Researcher: The binder covers a mostly helical surface of the rust transferred protein from Pucciniales, where exposed leucines lie among charged side chains.

Target: MLSSKFFLTFGAFVSLAFPAITAETSPDVITSISMKSFAPKNLVRHYQIGRDGQRVNVMVYSTSDSLARRAEPNPNNTAPGTIKLDLTPARCTSKVCYPGAFNPPDEADCIRIIDAQLYNSTGSLNAKPGEQILVYTGTCAVIFQNPSHASGFTLQYNWASLGLIVQALLRKCFHRENQSIGGVCKFKHYLGYTFTDVLISLQRVY

Starting binder, a 78-residue minibinder: SDEVYKILKILVEVLDYIDDDDDVEERLANIILALIEKGNLELAEKIVKKILKKGDKEAIKELAKKIVKEIEELEKEQ

A model of the two together, with the target as the first chain:
């Protein structure tokens, strides 16, 4: 009996794992955001936040999905993105660390992003439907995602509030023994609205 | 502003001590952010410094829970 092969054969007890995995984990499988969505042709805005000498880049990408936009109802039967919703008081409902065999981002780079976000305490991001907002320095990326199928709102979110969420992800996902490559926090409900795939991601940049 | 940034850095340090209680973490953060929005920076700073000065994780958590509960009760009475 080979120990590794025997454990793989009986590991997770196939019948026990199948009911839990197939029923709940398929729609909840957590993967990092693909960097391919950040192609230069999709860049629509670029600016900086933070204090002088410590600024970080904010890059806004649009990956318009005309089929998804046409299929998604907006909240008031108006053109997508016409209505702005301030999501700042909302809290994303869960923090989940990415599983991975890859190196995490350098913690210092992520702290530089958090600091810049906290410094911009009176400012906010604005994400139209289909936009992803990338805050990036060194090895670290913070992503705010507003997919076109999510809600039809242009979402506003305060930079300091984002910084607090990113700090929580950093602490939860970098201090575990099994080291993760980052983590995600999803918004689901706020003010009676439901969101699909509106999230904050903390992950490594390649 | 630099004053708001300094308060938020202290808040981050406090929240790192209570990272095992997402509910208290969120409620405390919302209270401090609301005080900052209203311009009551002196009270916001006093709260986060008072909590952090406890120095012990369990004492920080207990004081944070107490302060959150007290402030929320005062807001309900208005």
């Amino acid at each position: 009996m080979l120990s590794s092969k025997f454990f793989l054969t009986f590991g997770a007890f196939v019948s026990l794992a199948f009911p839990a995995i197939t029923a709940e984990t398929s729609p909840d499988v957590i993967t990092s955001i693909s960097m391919k969505s950040f192609a230069p042709k999709n860049l629509v805005r670029h600016y900086q936040i933070g204090r002088d000498g410590q600024r970080v880049n904010v890059m806004v990408y649009s990956t318009s999905d005309s089929l998804a936009r046409r299929a998604e109802p907006n909240p008031n039967n108006t053109a997508p993105g016409t209505i702005k919703l301030d999501l700042t008081p909302a809290r994303c409902t869960s923090k989940v660390c990415y599983p991975g065999a890859f190196n995490p981002p350098d913690e210092a780079d992520c702290i530089r992003i958090i600091d810049a976000q906290l410094y911009n305490s009176t400012g906010s991001l604005n994400a139209k439907p289909g936009e992803q907002i990338l805050v990036y320095t060194g090895t670290c990326a913070v992503i705010f995602q507003n997919p076109s199928h999510a809600s039809g709102f242009t979402l506003q979110y305060n930079w300091a509030s984002l910084g607090l969420i990113v700090q929580a992800l950093l602490r939860k996902c970098f201090h575990r023994e099994n080291q993760s490559i980052g983590g995600v926090c999803k918004f689901k409900h706020y003010l009676g609205y439901t969101f699909t795939d509106v999230l904050i991601s903390l992950q490594r940049v390649y | 502003s630099d004053e708001v940034y300094k308060i938020l850095k202290i808040l981050v340090e406090v929240l790192d001590y209570i990272d095992d209680d997402d509910d208290v973490e969120e409620r405390l953060a919302n209270i401090i952010l609301a005080l900052i929005e209203k311009g009551n920076l002196e009270l916001a700073e006093k709260i986060v410094k008072k909590i952090l000065k406890k120095g012990d994780k369990e004492a920080i958590k207990e004081l944070a829970k107490k302060i959150v509960k007290e402030i929320e009760e005062l807001e309900k009475e208005q």

Modeller: Every structure and outcome here is a prediction, with no binding measurements behind it. The binder's first two helices cover target L118, Y119 and L164, flanked by target R51, D115, R91, R171 and K172. Each step mutates the best binder so far, the parent sequence.

Researcher: Is Y5H expected to keep, gain or lose binding?

Modeller: Likely to lose binding. In helix 1, Y5 lies against target D115, L118 and Y119 and hydrogen-bonds to D115. Histidine keeps L118 and Y119 but bonds to target R51 instead. The larger ring probably fits better.

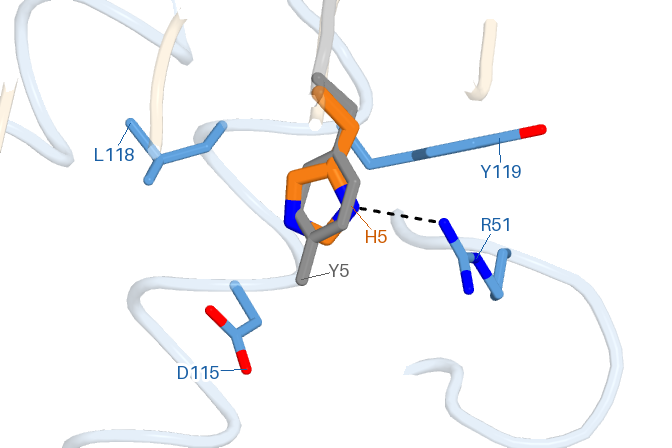
Y5H beside target R51, D115, L118 and Y119, with the old side chain gray, the new one orange and target residues blue. These views use one predicted model apiece and draw its polar contacts as dashes; some don't hold up in repeat predictions, and the text doesn't count them.

Researcher: Would E70I help or hurt the interaction?

Modeller: Neither, in the prediction. This helix 4 position makes no lasting contact with the target as either residue.

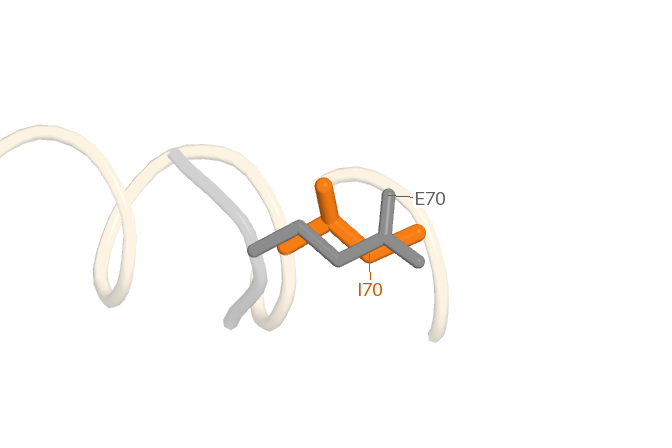
E70I, with no target residue near enough to draw.

Researcher: Would the L33W variant lose its grip?

Modeller: No, its predicted grip stays about the same. In helix 2, leucine meets target L164, whereas tryptophan meets N158 and A160, apparently an even trade. Binder D2 also loses its salt bridge to target R51.

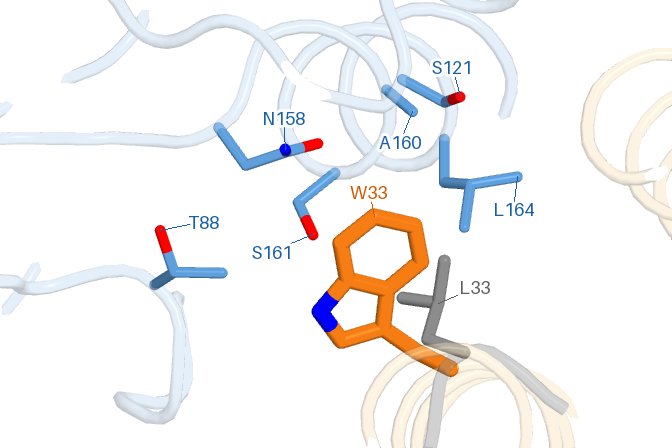
L33W near target N158, A160 and L164.

Researcher: Say whether V12I hurts or helps.

Modeller: Neither, as modelled. Isoleucine keeps valine's helix 1 contact with target Q167 and adds L118 and L164. Binder D19 gains a salt bridge to target R171, while binder E26 loses one to target R91.

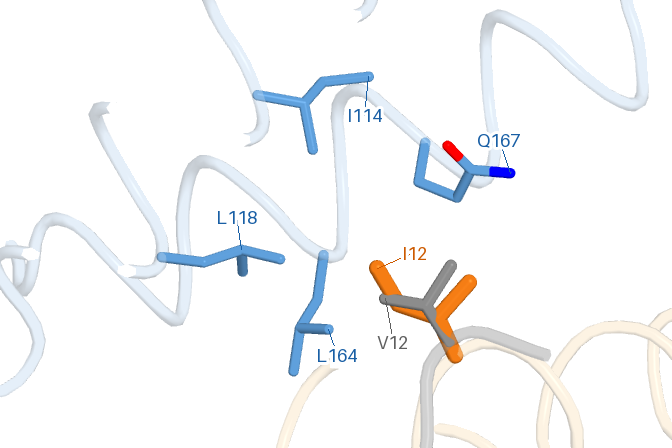
V12I among target L118, L164 and Q167.

Researcher: Any binding benefit from D22N?

Modeller: No predicted benefit, no harm. The neutral amide gives up helix 2's salt bridge to target K172, but binder D19 pairs with target R171, perhaps compensating.

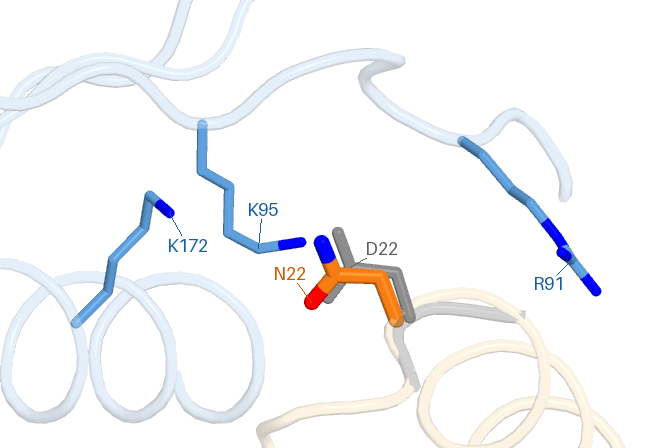
D22N near target R91, K95 and K172.

Researcher: What is expected of V4A+L15Q+D19A?

Modeller: Likely to gain binding, so this becomes the parent sequence. In helix 1, position 4 still grazes target S121, and Q15 brushes target R171 as well as L164. In the loop, alanine settles against R171, which aspartate hardly reached, while binder D16 loses its close fit there. No single mutation can be credited.

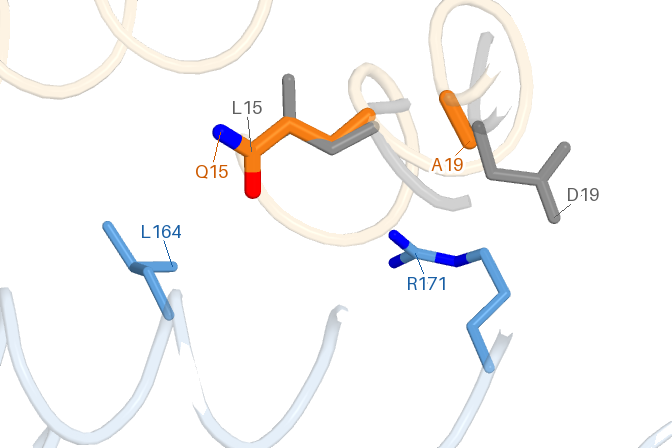
L15Q and D19A beside target L164 and R171.

Researcher: Would L11V help or hurt?

Modeller: Hurt, by prediction. Both side chains reach from helix 1 to target L164, so the contacts don't explain the loss.

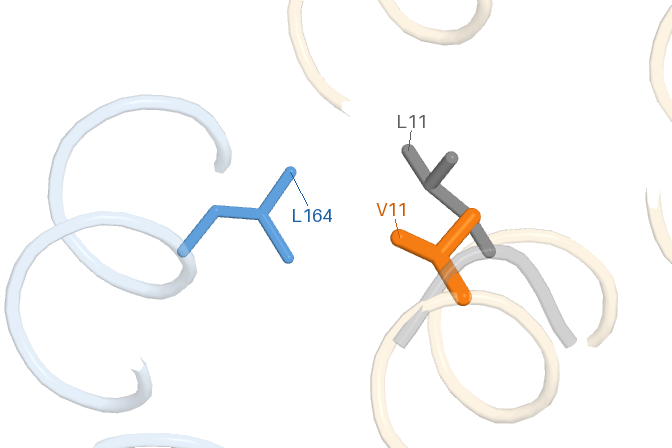
L11V next to target L164.

Researcher: Would V12E+A29I+N30K loosen the grip?

Modeller: No, the modelled grip holds about level. E12 adds target L164 to Q167, while in helix 2, I29 meets target R91 and L164, and K30 meets target P89. Binder L8 and Q15 also gain contacts, but binder E25 and E26 lose salt bridges to target R171 and K95, possibly cancelling the gains.

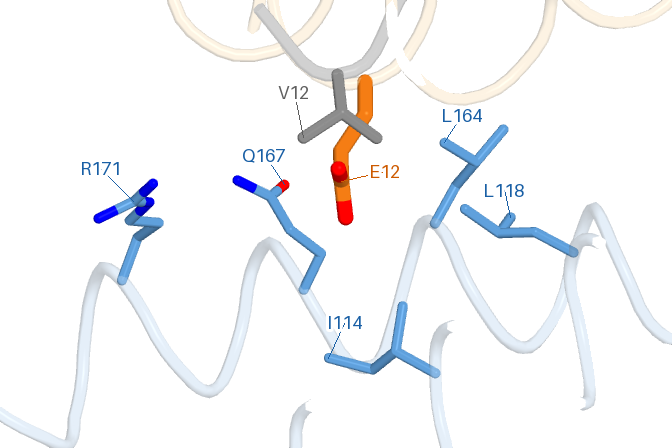
V12E among target L118, L164, Q167 and R171.

Researcher: Say whether D16N+D22E+N30T+K53E hurts or helps.

Modeller: It is predicted to help, and all four carry forward. In helix 1, N16 replaces a salt bridge to target R171 with a hydrogen bond. The longer E22 pairs with target K172, where the parent's aspartate paired with K95. T30, and E53 in helix 3, have no persistent target partner. Which mutation matters is unresolved.

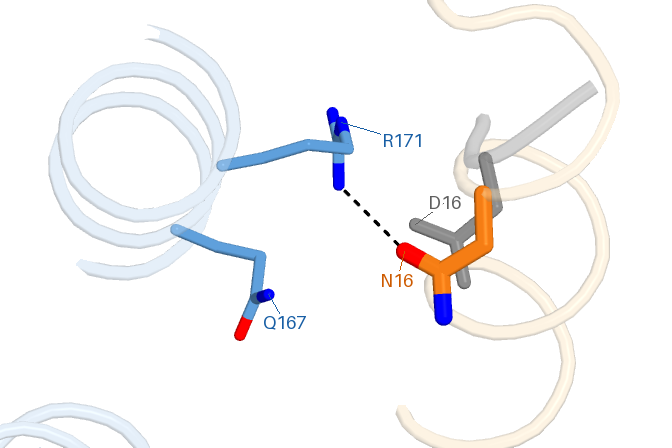
D16N beside target Q167 and R171.

Researcher: Any benefit from Y5N+N16E+A19E?

Modeller: None. It's a large predicted liability. N5 keeps target Y119 but loses D115 and L118. E16 touches target R171 without asparagine's hydrogen bond, and E19 forms a salt bridge to it. Losing the ring is a plausible cause, given Y5H, though it isn't isolated here.

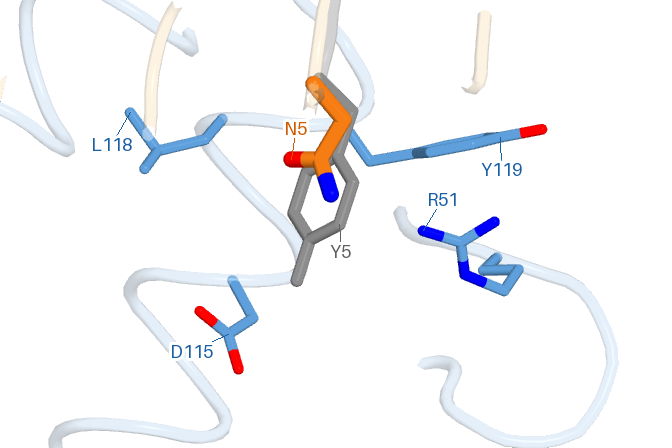
Y5N near target R51, D115, L118 and Y119.

Researcher: Should E25N keep, gain or lose binding?

Modeller: Likely to keep it. Helix 2 loses its salt bridge to target R171, and binder A19 slips off that arginine, so these contacts seem dispensable.

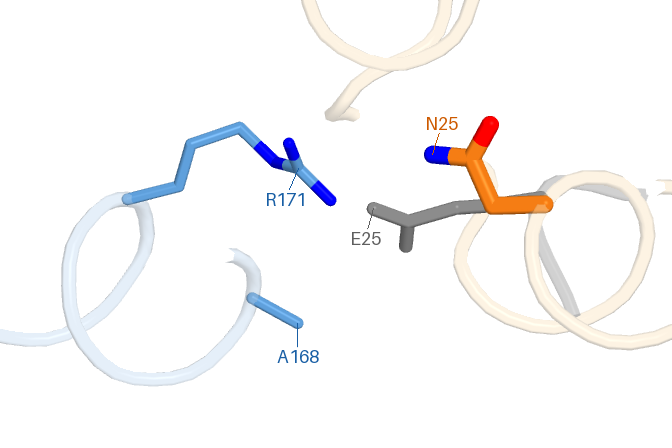
E25N near target A168 and R171.

Researcher: Would Y5H+K9R+E22D+E26L help or hurt?

Modeller: Hurt, in the model. H5 hydrogen-bonds to target R51 and D115. R9 keeps lysine's salt bridge to D115 but brings positive charge near R51. D22 switches from target K172 to K95, which L26 cannot pair with, though it still touches target R91. Binder L33 leaves target L164. Y5H was unfavorable alone and may contribute again.

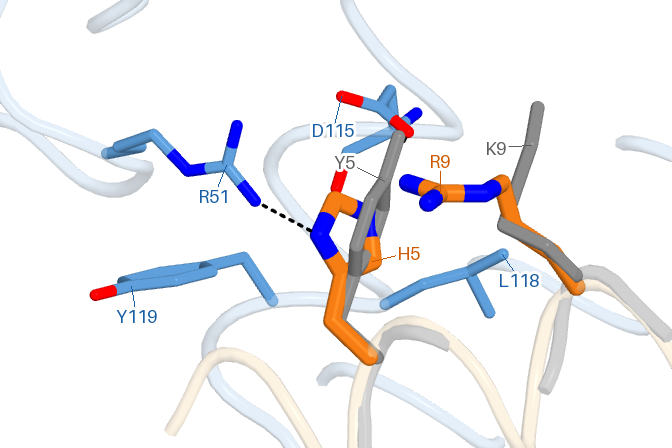
Y5H and K9R near target R51, D115, L118 and Y119.

Researcher: Would S1R+A29Q+L33A lose grip?

Modeller: Yes, its predicted grip loosens greatly. At the binder's tip, R1 loses serine's faint contact with target Y119 and S121. Q29 reaches target L164, but A33 abandons it and only skims S161, probably leaving hydrophobic surface uncovered. Binder E37 also nears the like-charged target D86, and binder E25 loses its bridge to target R171, so the blame may be shared.

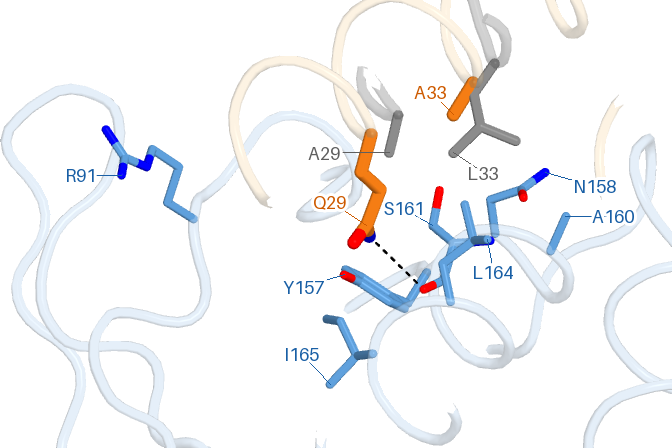
L33A and A29Q near target R91, S161 and L164.

Researcher: Say whether L8F+K9V+A19M hurts or helps.

Modeller: It hurts predicted binding badly. In helix 1, F8 spreads beyond target L118 to S121, A160 and L164, while binder L33 shifts from S161 and L164 to target N158, which suggests crowding. V9 cannot keep the salt bridge to target D115, and M19 stays against target R171. Either helix mutation could be costly.

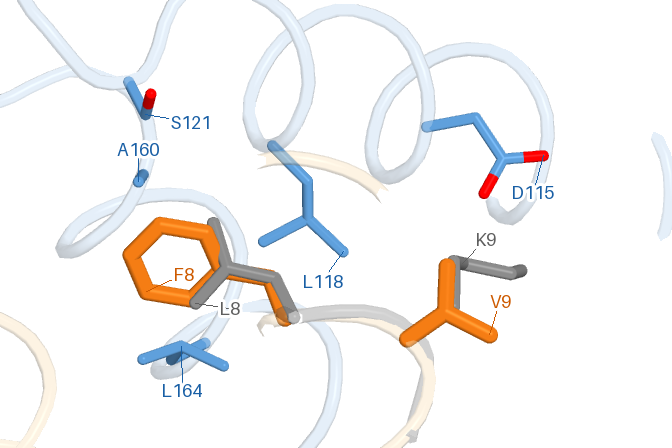
L8F and K9V among target D115, L118, A160 and L164.

Researcher: Any benefit from L11T?

Modeller: Yes, a predicted benefit, and it joins the parent sequence. Threonine still touches target L164. Binder Q15 now rests on L164 and hydrogen-bonds to its backbone, and binder Y5 reaches target R51, although binder D2 and E25 lose their salt bridges. Similarly sized valine fared worse in an earlier parent, so the hydroxyl may matter more than smallness.

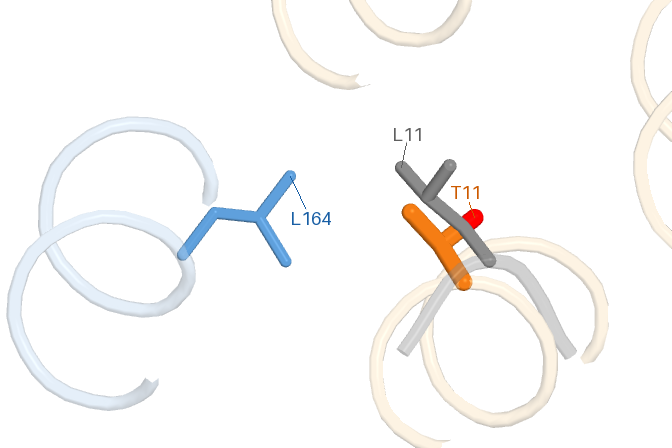
L11T next to target L164.

Researcher: What is expected of T11L+L33Y+E37V+V68I?

Modeller: Likely to lose a great deal of binding. L11 still meets target L164, but the recent Q15 and Y5 gains vanish. Y33 leaves target A160, S161 and L164 for T88 and N158. Positions 37 and 68, in helices 2 and 4, remain out of contact. Undoing L11T probably contributes, and tyrosine may too, although tryptophan was tolerated there.

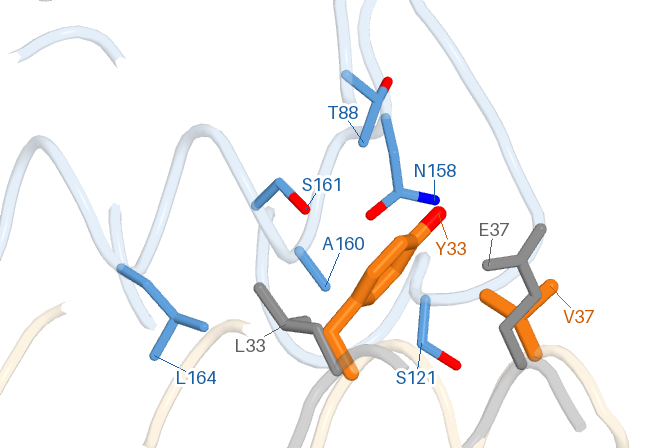
L33Y and E37V with target T88, N158, A160, S161 and L164.

Researcher: Which design is best overall?

Modeller: The one carrying V4A+L11T+L15Q+D16N+D19A+D22E+N30T+K53E. Its predicted binding is far better than the start's, with a confidently modelled interface.

Final binder: SDEAYKILKITVEVQNYIADDEDVEERLATIILALIEKGNLELAEKIVKKILEKGDKEAIKELAKKIVKEIEELEKEQ

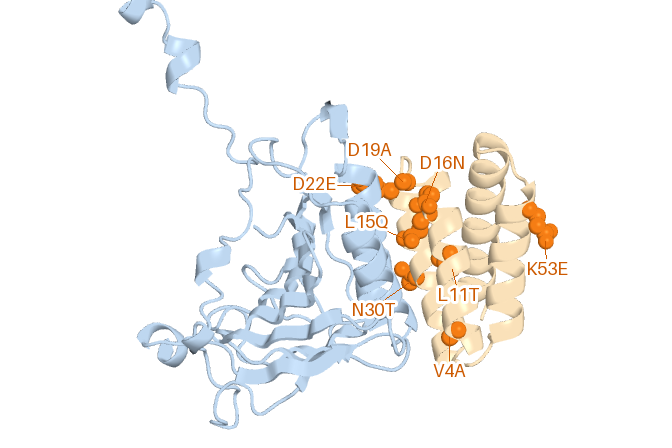
The final complex, with the target pale blue, the binder pale orange and side chains that differ from the start as orange spheres.

Researcher: What does this target want from a binder?

Modeller: The predictions favor tyrosine at binder position 5, against target D115, L118 and Y119, and threonine at 11, against target L164. The best design also covers the hydrophobic patch with L8 and L33 and pairs K9 with target D115. Its amides Q15 and N16 hydrogen-bond to the target's L164 backbone and Q167, its small A19 lies against target R171, and its acidic E22 and E26 meet target K172, R91 and K95. Support for those choices comes mostly from combined mutations.

The predictions argue against a smaller residue at 5 or valine at 11 and, less certainly, against enlarging 8, uncharging 9 or shrinking 33. Extra contacts or salt bridges alone are no guarantee of better predicted binding.